Client: The target is Rof, a protein from Escherichia coli. Where does my nanobody sit on it?

Target: MNDTYQPINCDDYDNLELACQHHLMLTLELKDGEKLQAKASDLVSRKNVEYLVVEAAGETRELRLDKITSFSHPEIGTVVVSES

Starting nanobody: QLQLVESGGGLVQPGGSLRLSCEASGFSSRLSYRAWYRQAPGKQRELVAFIDDPPGIGYADSVKGRFTISRDNAKNTVYLQMNSLRPEDTAIYYCAKEYRLYTGSSYFYWGKGTPVTVSS

The predicted pose of the binder on its target:
């Protein structure tokens, strides 16, 4: 069964955009329980699905926005991602 | 290269009209809060109008009924239609985007401004 993408809250998206603009090292928690620290580098969209591009340990990953539970950094605070 | 670029300012007679535009470039999505501010010589920058998402529009009392804010999401552009202009509307007009942080504070991006002069 395909997991239909749900757009995230606009303010939460804005904070990811700011994180990319400032190249912030985020503490991220994903819905599958994975926790990581990664540098926010870009936001991309493909066929109406949105992804955060991050860099961790020399690797680039794309994280679907609706699969992120939370992200945090001292400059922006802790954001628990919600639906729009 | 995040930029807010205002245009449409100029010289106009009292009672005239101008339409200001603010194009956002380098931003990756529809912005949730956009506003117009103005600053007259010797005065503090003041809010003129805002447009938010989910929808909310507000105006300073001094411009209600004369100014209209609107947006075109396809162009990532916000407009300020200014009618019935008065000499006291003379100012540099700035477009702004507010990022509302979860620390409780805000981060603002500002355009360079577009001058508007209303005089006979």
């Amino acid at each position: 069964m395909n997991d239909t993408y749900q757009p995230i809250n606009c303010d939460d998206y804005d904070n990811l955009e700011l994180a990319c603009q400032h190249h912030l090292m985020l503490t991220l928690e994903l819905k599958d329980g994975e926790k990581l620290q990664a540098k926010a580098s870009d936001l991309v969209s493909r066929k109406n699905v949105e992804y955060l591009v991050v860099e961790a340990a020399g690797e680039t990953r794309e994280l679907r926005l609706d699969k992120i539970t939370s992200f945090s950094h001292p400059e922006i605070g802790t954001v628990v991602v919600s639906e729009s | 290269q995040l930029q807010l670029v205002e245009s449409g300012g100029g010289l106009v007679q009292p009672g005239g009209s101008l339409r200001l535009s603010c194009e956002a470039s380098g931003f990756s999505s529809r912005l949730s809060y956009r506003a117009w501010y103005r600053q007259a010589p010797g005065k503090q920058r003041e809010l003129v109008a805002f447009i938010d998402d989910p929808p909310g529009i507000g105006y300073a009392d001094s411009v209600k009924g004369r100014f209209t804010i609107s947006r075109d999401n396809a162009k990532n552009t916000v407009y300020l239609q200014m009618n019935s202009l008065r000499p006291e509307d003379t100012a540099i007009y700035y477009c702004a985007k507010e990022y509302r942080l979860y620390t409780g504070s805000s981060y603002f991006y500002w355009g360079k401004g577009t001058p508007v002069t209303v005089s006979s």

Consultant: It covers a helical stretch of Rof bearing the acidic Asp11, Asp14 and Glu17, along with Leu18, Gln21 and His22, and a nearby strand from Ile76 to Val79. Numbering is sequential along each chain, with no antibody scheme. All the structures and binding effects here are computed predictions, not laboratory measurements.

Client: Would Y99A/S106L count as affinity maturation?

Consultant: No, it sharply erodes predicted affinity. In CDR3, Tyr99 lies against Rof's Asp14 and Leu18 and hydrogen-bonds to Glu17, while Ser106 has no stable contact. The candidate cannot be placed reliably, so neither edit can be singled out.

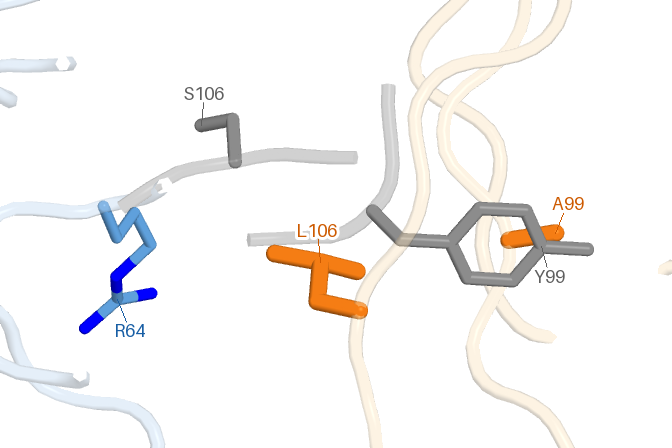
Y99A/S106L near Rof's Arg64, with the old binder laid onto the new pose, old side chains gray, new ones orange and target residues blue. The close-ups each come from a single predicted structure, whose polar contacts are dashed; the text goes by what most predictions agree on, which may be fewer bonds.

Client: Is F27A beneficial, detrimental or neutral?

Consultant: Neutral, as predicted. Phe27 in CDR1 rests on Rof's Glu17, whereas alanine only grazes Gln21, Asp42 and Leu43. New contacts elsewhere, including a backbone hydrogen bond from the binder's Leu2 to Gln21, may offset the missing ring.

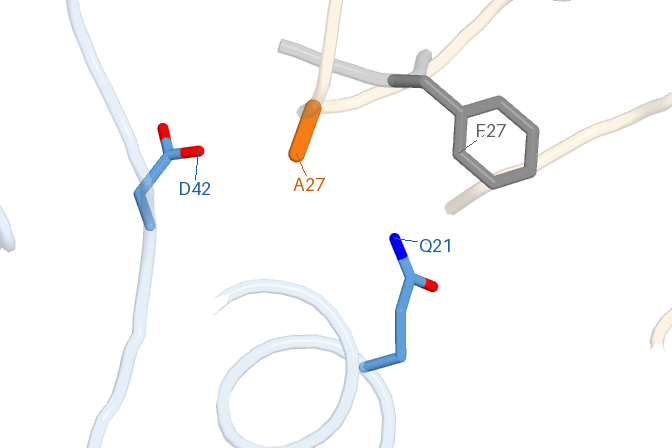
F27A with Rof's Gln21 and Asp42, the old binder overlaid on the new pose.

Client: Is Y99P/T103S deleterious to binding?

Consultant: Yes, severely so in the prediction. Besides replacing Tyr99, it alters Thr103, which touches Rof's Ile76 and pairs with its backbone. No dependable pose emerges. Proline might distort CDR3, but serine's lack of a methyl group could also matter.

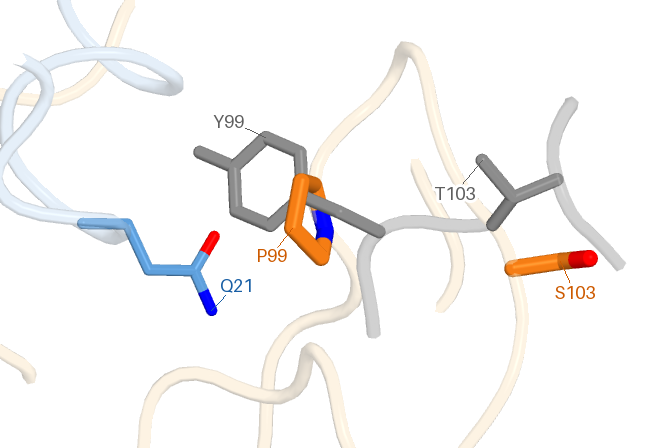
Y99P/T103S with Rof's Gln21, the old binder overlaid on the new pose.

Client: If the incumbent, our best design so far, acquires R100T, which way does binding move?

Consultant: Downward, the prediction says. Arg100 in CDR3 forms a salt bridge with Rof's Asp11 and a backbone hydrogen bond to Asn15. Threonine, short and uncharged, only brushes Asn15, and the binder's Thr103 loses its backbone pairing. Arginine's reach and charge probably suit this acidic patch.

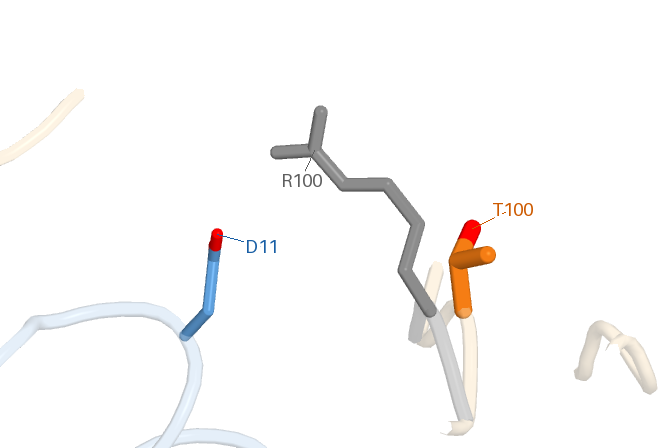
R100T with Rof's Asp11.

Client: Does R100I/T103M mature affinity?

Consultant: No, predicted affinity falls steeply. Isoleucine cannot reproduce Arg100's salt bridge to Rof's Asp11, and methionine puts a longer chain where Thr103 meets Rof's Ile76. Either could hurt, but the pose is too uncertain to tell.

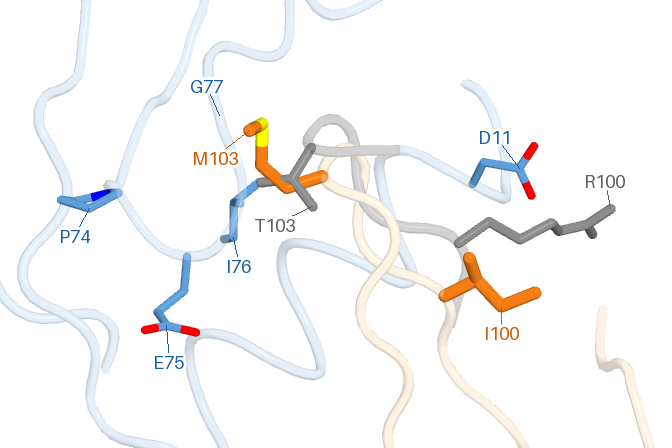
R100I/T103M with Rof's Asp11 and Pro74 through Gly77.

Client: Which label fits Y102P?

Consultant: Neutral, by prediction. Tyr102 in CDR3 hydrogen-bonds to Rof's Asp12, touches Asn15 and Val79, and pairs with the Ile76 backbone. Proline has no amide hydrogen to donate and instead nestles against Ile76, Thr78 and Val79. That packing may compensate for lost bonds here and at neighbouring Thr103.

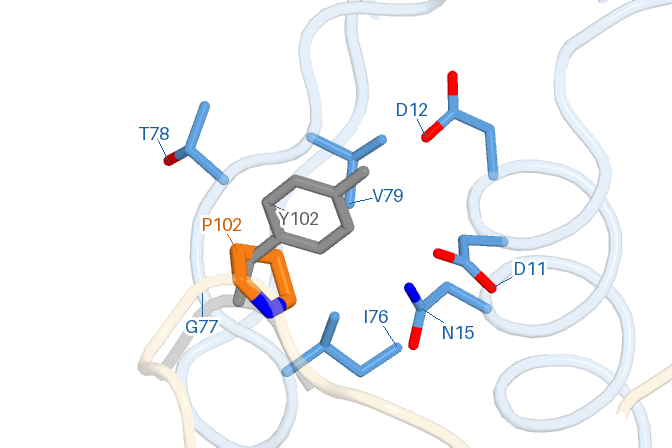
Y102P with Rof's Asp12, Asn15 and Ile76 through Val79.

Client: Does Y99A/Y102A harm binding?

Consultant: No, it is predicted to be advantageous, and it becomes the incumbent. Ala99 gives up tyrosine's contacts and just skims Rof's Asp14. Ala102 keeps the backbone pairing with Ile76 and sits against Gly77. Elsewhere, the binder's Lys97 gains a salt bridge to Glu17 and its Leu2 bonds to Gln21, though its Ser32 loses a hydrogen bond to Asp14. Smaller side chains may let CDR3 settle differently, but the credit belongs to the pair.

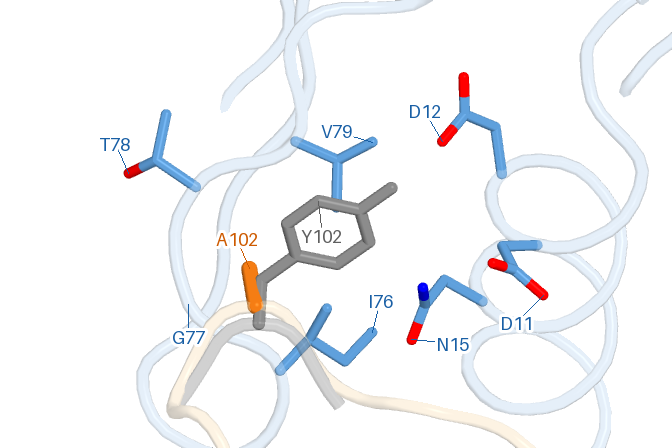
Y102A with Rof's Asp12, Asn15 and Ile76 through Val79.

Client: Where would L31E/R100T take binding?

Consultant: Far downward, as modelled. Leu31 in CDR1 lightly touches Rof's Cys10, and the binder's Arg100 bonds through its backbone to Asn15. The candidate has no credible placement. Both edits make the binder more negative, which plausibly suits this acidic site poorly.

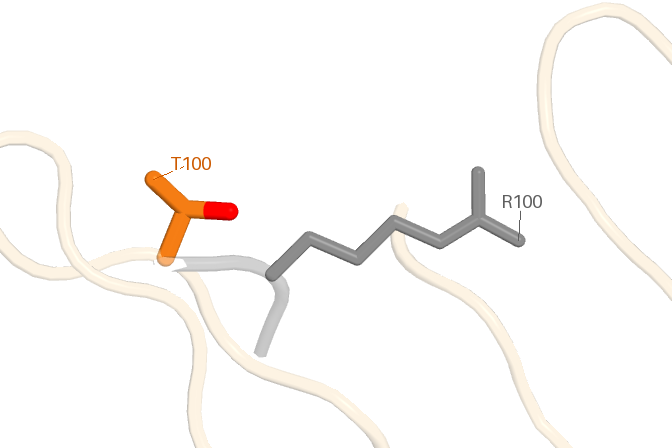
R100T, with the old binder overlaid on the new pose and no target residue close enough to draw.

Client: Is Y33R an affinity-maturing edit?

Consultant: No, predicted affinity stays flat. Neither tyrosine nor arginine at this CDR1 position holds a contact with Rof, so the added charge finds no steady partner. The incumbent stays.

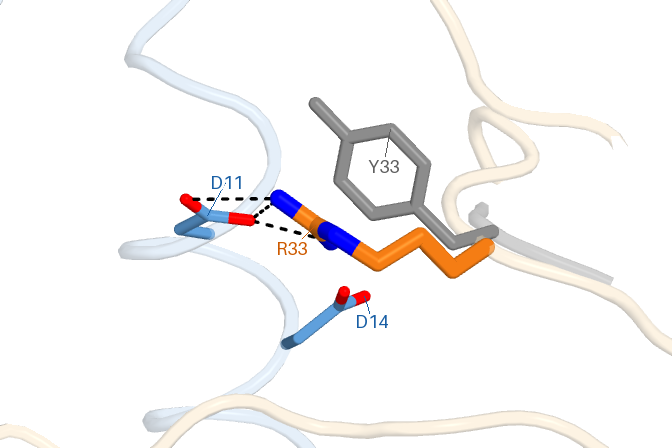
Y33R with Rof's Asp11 and Asp14.

Client: How would you label S32G/Y33R?

Consultant: Beneficial in the prediction, and both edits carry forward. Position 32 hardly reaches Rof's Asp14 as either serine or glycine, but Arg33 now forms a salt bridge with Asp11. Since Y33R alone is flat, glycine's flexibility may help the arginine into place, although S32G could also help independently.

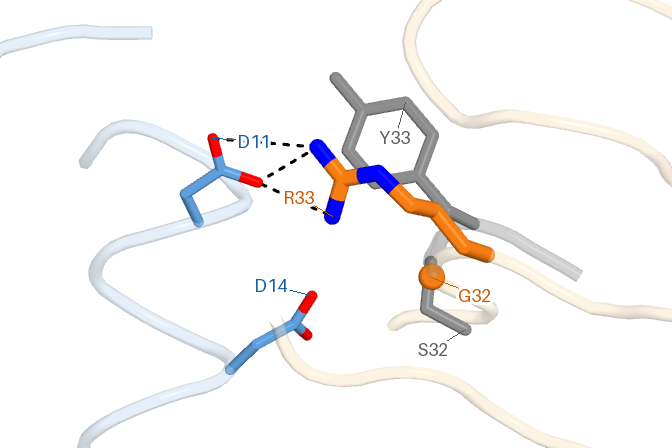
S32G/Y33R with Rof's Asp11 and Asp14.

Client: Is R33K/A102V deleterious?

Consultant: Yes, the predicted loss is large. Lys33 drops the salt bridge to Rof's Asp11. Val102 touches Rof's Gly77 and Val79, but both it and Thr103 lose their backbone pairing with Ile76. Valine branches close to the backbone and may disturb that pairing, though the edits are not separated here.

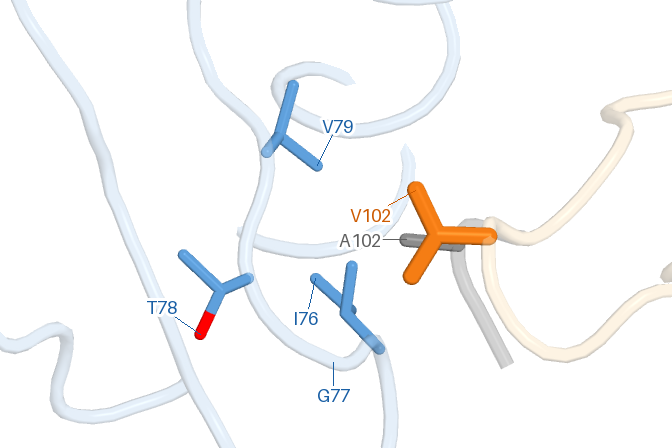
A102V with Rof's Ile76 through Val79.

Client: Suppose the incumbent takes on L101G/Y107L. Which way does binding go?

Consultant: Steeply down, by prediction. In CDR3, Leu101 covers Rof's Ile76, while Tyr107 lies against Leu18 and His22 and hydrogen-bonds to the latter. The candidate finds no convincing pose, perhaps because it sheds hydrophobic packing on strand and helix together.

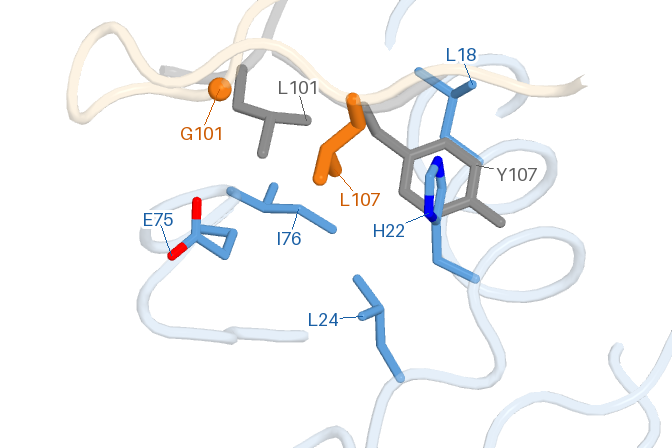
L101G/Y107L with Rof's Leu18, His22 and Ile76, the old binder overlaid on the new pose.

Client: Would F108H mature affinity?

Consultant: No, it probably erodes predicted affinity. Neither residue at this CDR3 position steadily touches Rof. The binder's Leu101 leaves Rof's Ile76, and its Ser28 shifts from Glu17 toward Tyr13, Leu43 and Val44, so any effect seems indirect.

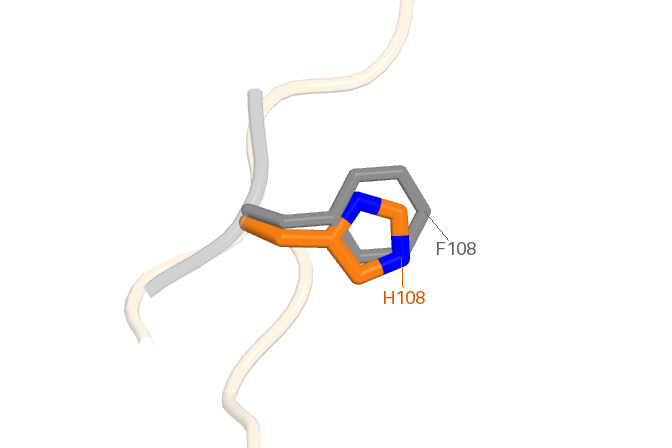
F108H, with no target residue close enough to draw.

Client: Beneficial, detrimental or neutral for R30K/R33K?

Consultant: Neutral, as computed. Lys30 in CDR1 keeps arginine's salt bridge to Rof's Glu50 and its packing against Tyr13, but loses the bond to Ile8's backbone. Lys33 only grazes Asp11 and Asp14. The Asp11 bridge thus appears dispensable here, which casts more suspicion on valine in R33K/A102V.

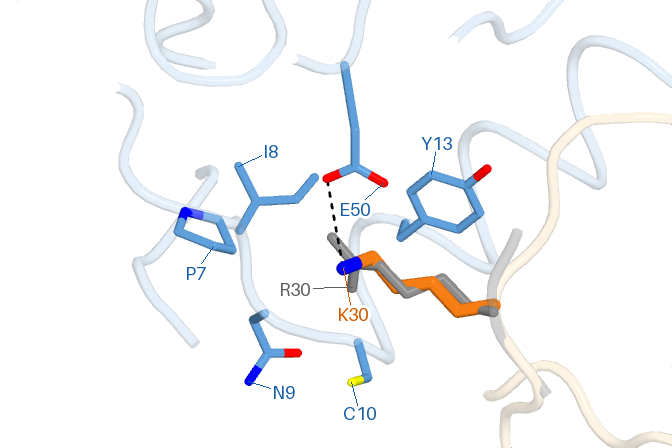
R30K with Rof's Ile8, Tyr13 and Glu50.

Client: Is G58D bad for binding?

Consultant: No, it is predicted to help, and this candidate becomes the incumbent. Position 58 in CDR2 has no lasting contact with Rof as glycine or aspartate, so the contacts do not explain the gain.

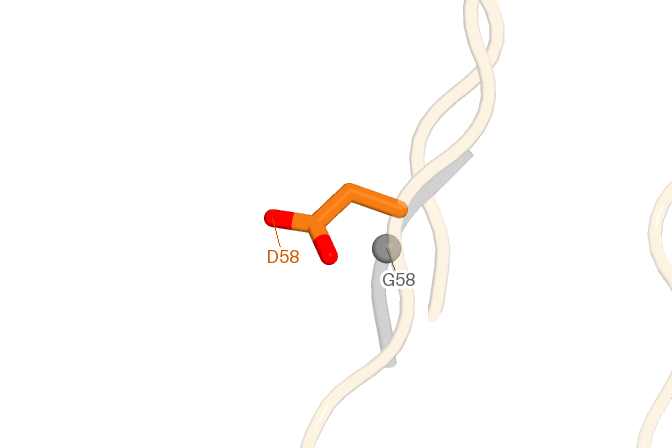
G58D, with no target residue close enough to draw.

Client: Which direction would F27Y move binding?

Consultant: Probably nowhere; the prediction is flat. Phe27 now rests against Rof's Cys20, Gln21 and Asp42, and tyrosine adds Glu17 and Leu43. However, the binder's Ser28 loses its bond to Glu17 and its Arg30 lets go of Ile8 and Tyr13, so gains and losses may cancel.

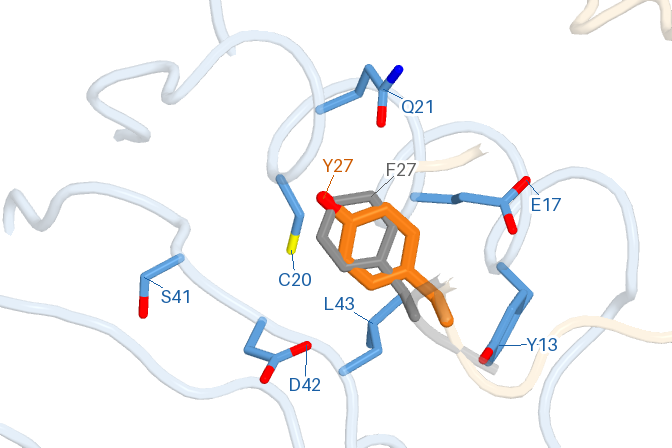
F27Y with Rof's Glu17, Cys20, Gln21, Asp42 and Leu43.

Client: Does Y109S qualify as affinity maturation?

Consultant: No, it lowers predicted affinity. Tyr109 in CDR3 leans on Rof's Gln21, and serine loses that contact, presumably because it is too short. The binder's Ser28 also trades its Glu17 bond for other contacts.

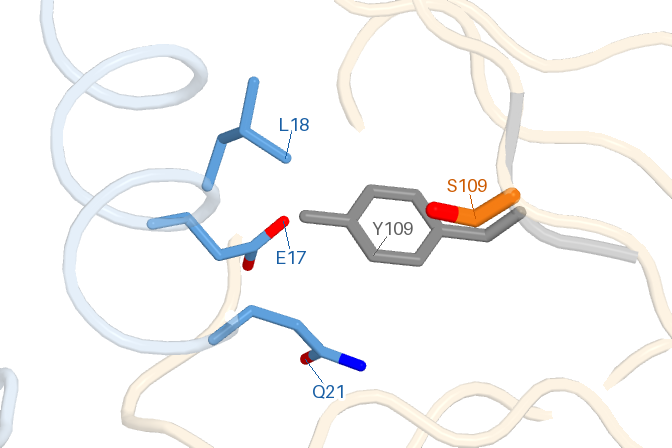
Y109S with Rof's Glu17, Leu18 and Gln21.

Client: What label does R33L/L101T get?

Consultant: Detrimental, by a wide predicted margin. Leu33 cannot form arginine's salt bridge with Rof's Asp11. Thr101 still touches Ile76, as leucine does, but the binder's Thr103 and Tyr107 lose their packing against Ile76 and His22, respectively. Lost charge and a looser CDR3 may both contribute.

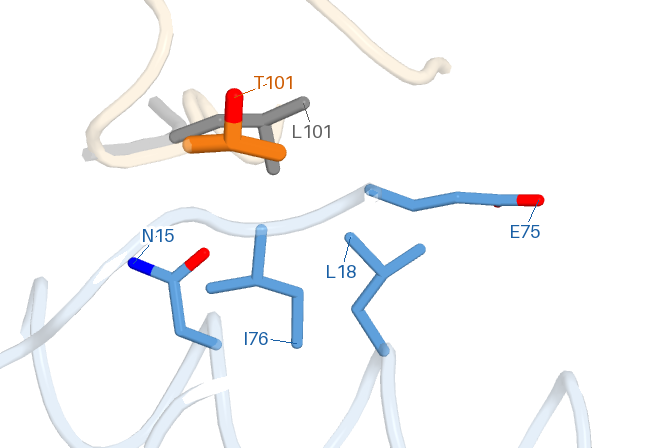
L101T with Rof's Asn15, Leu18, Glu75 and Ile76.

Client: Which design ranks highest overall?

Consultant: The one carrying S32G/Y33R/G58D/Y99A/Y102A. It is predicted to be far better than the start, and its interface is modelled with confidence.

Its sequence: QLQLVESGGGLVQPGGSLRLSCEASGFSSRLGRRAWYRQAPGKQRELVAFIDDPPGIDYADSVKGRFTISRDNAKNTVYLQMNSLRPEDTAIYYCAKEARLATGSSYFYWGKGTPVTVSS

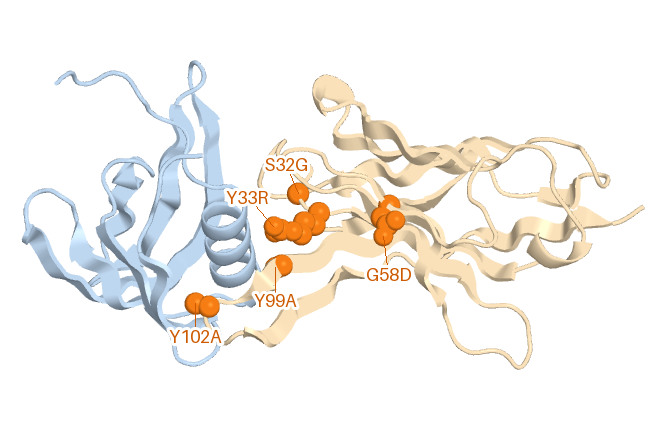
The whole complex, with Rof pale blue, the binder pale orange and side chains that differ from the start as orange spheres.

Client: So what does Rof want from a binder?

Consultant: The predictions favor a CDR3 whose backbone at 102 and 103 pairs with Rof's Ile76, with hydrophobic Leu101 alongside. Alanines at 99 and 102, taken together, do better than tyrosines. The aromatic Tyr107 and Tyr109 cover Rof's Leu18, His22 and Gln21.

They also favor positive side chains facing Rof's acids: Lys97 at Glu17, arginine or lysine at 30 facing Glu50, and Arg33, next to Gly32, at Asp11. Arginine is preferred at 100, and Asp58 helps for unexplained reasons. Position 27 is tolerant, accepting alanine or tyrosine.

They argue against threonine at 100, serine at 109 and probably histidine at 108. Proline at 99, valine at 102, smaller residues at 101 and leucine at 107 are also suspect, though that evidence comes only from paired edits.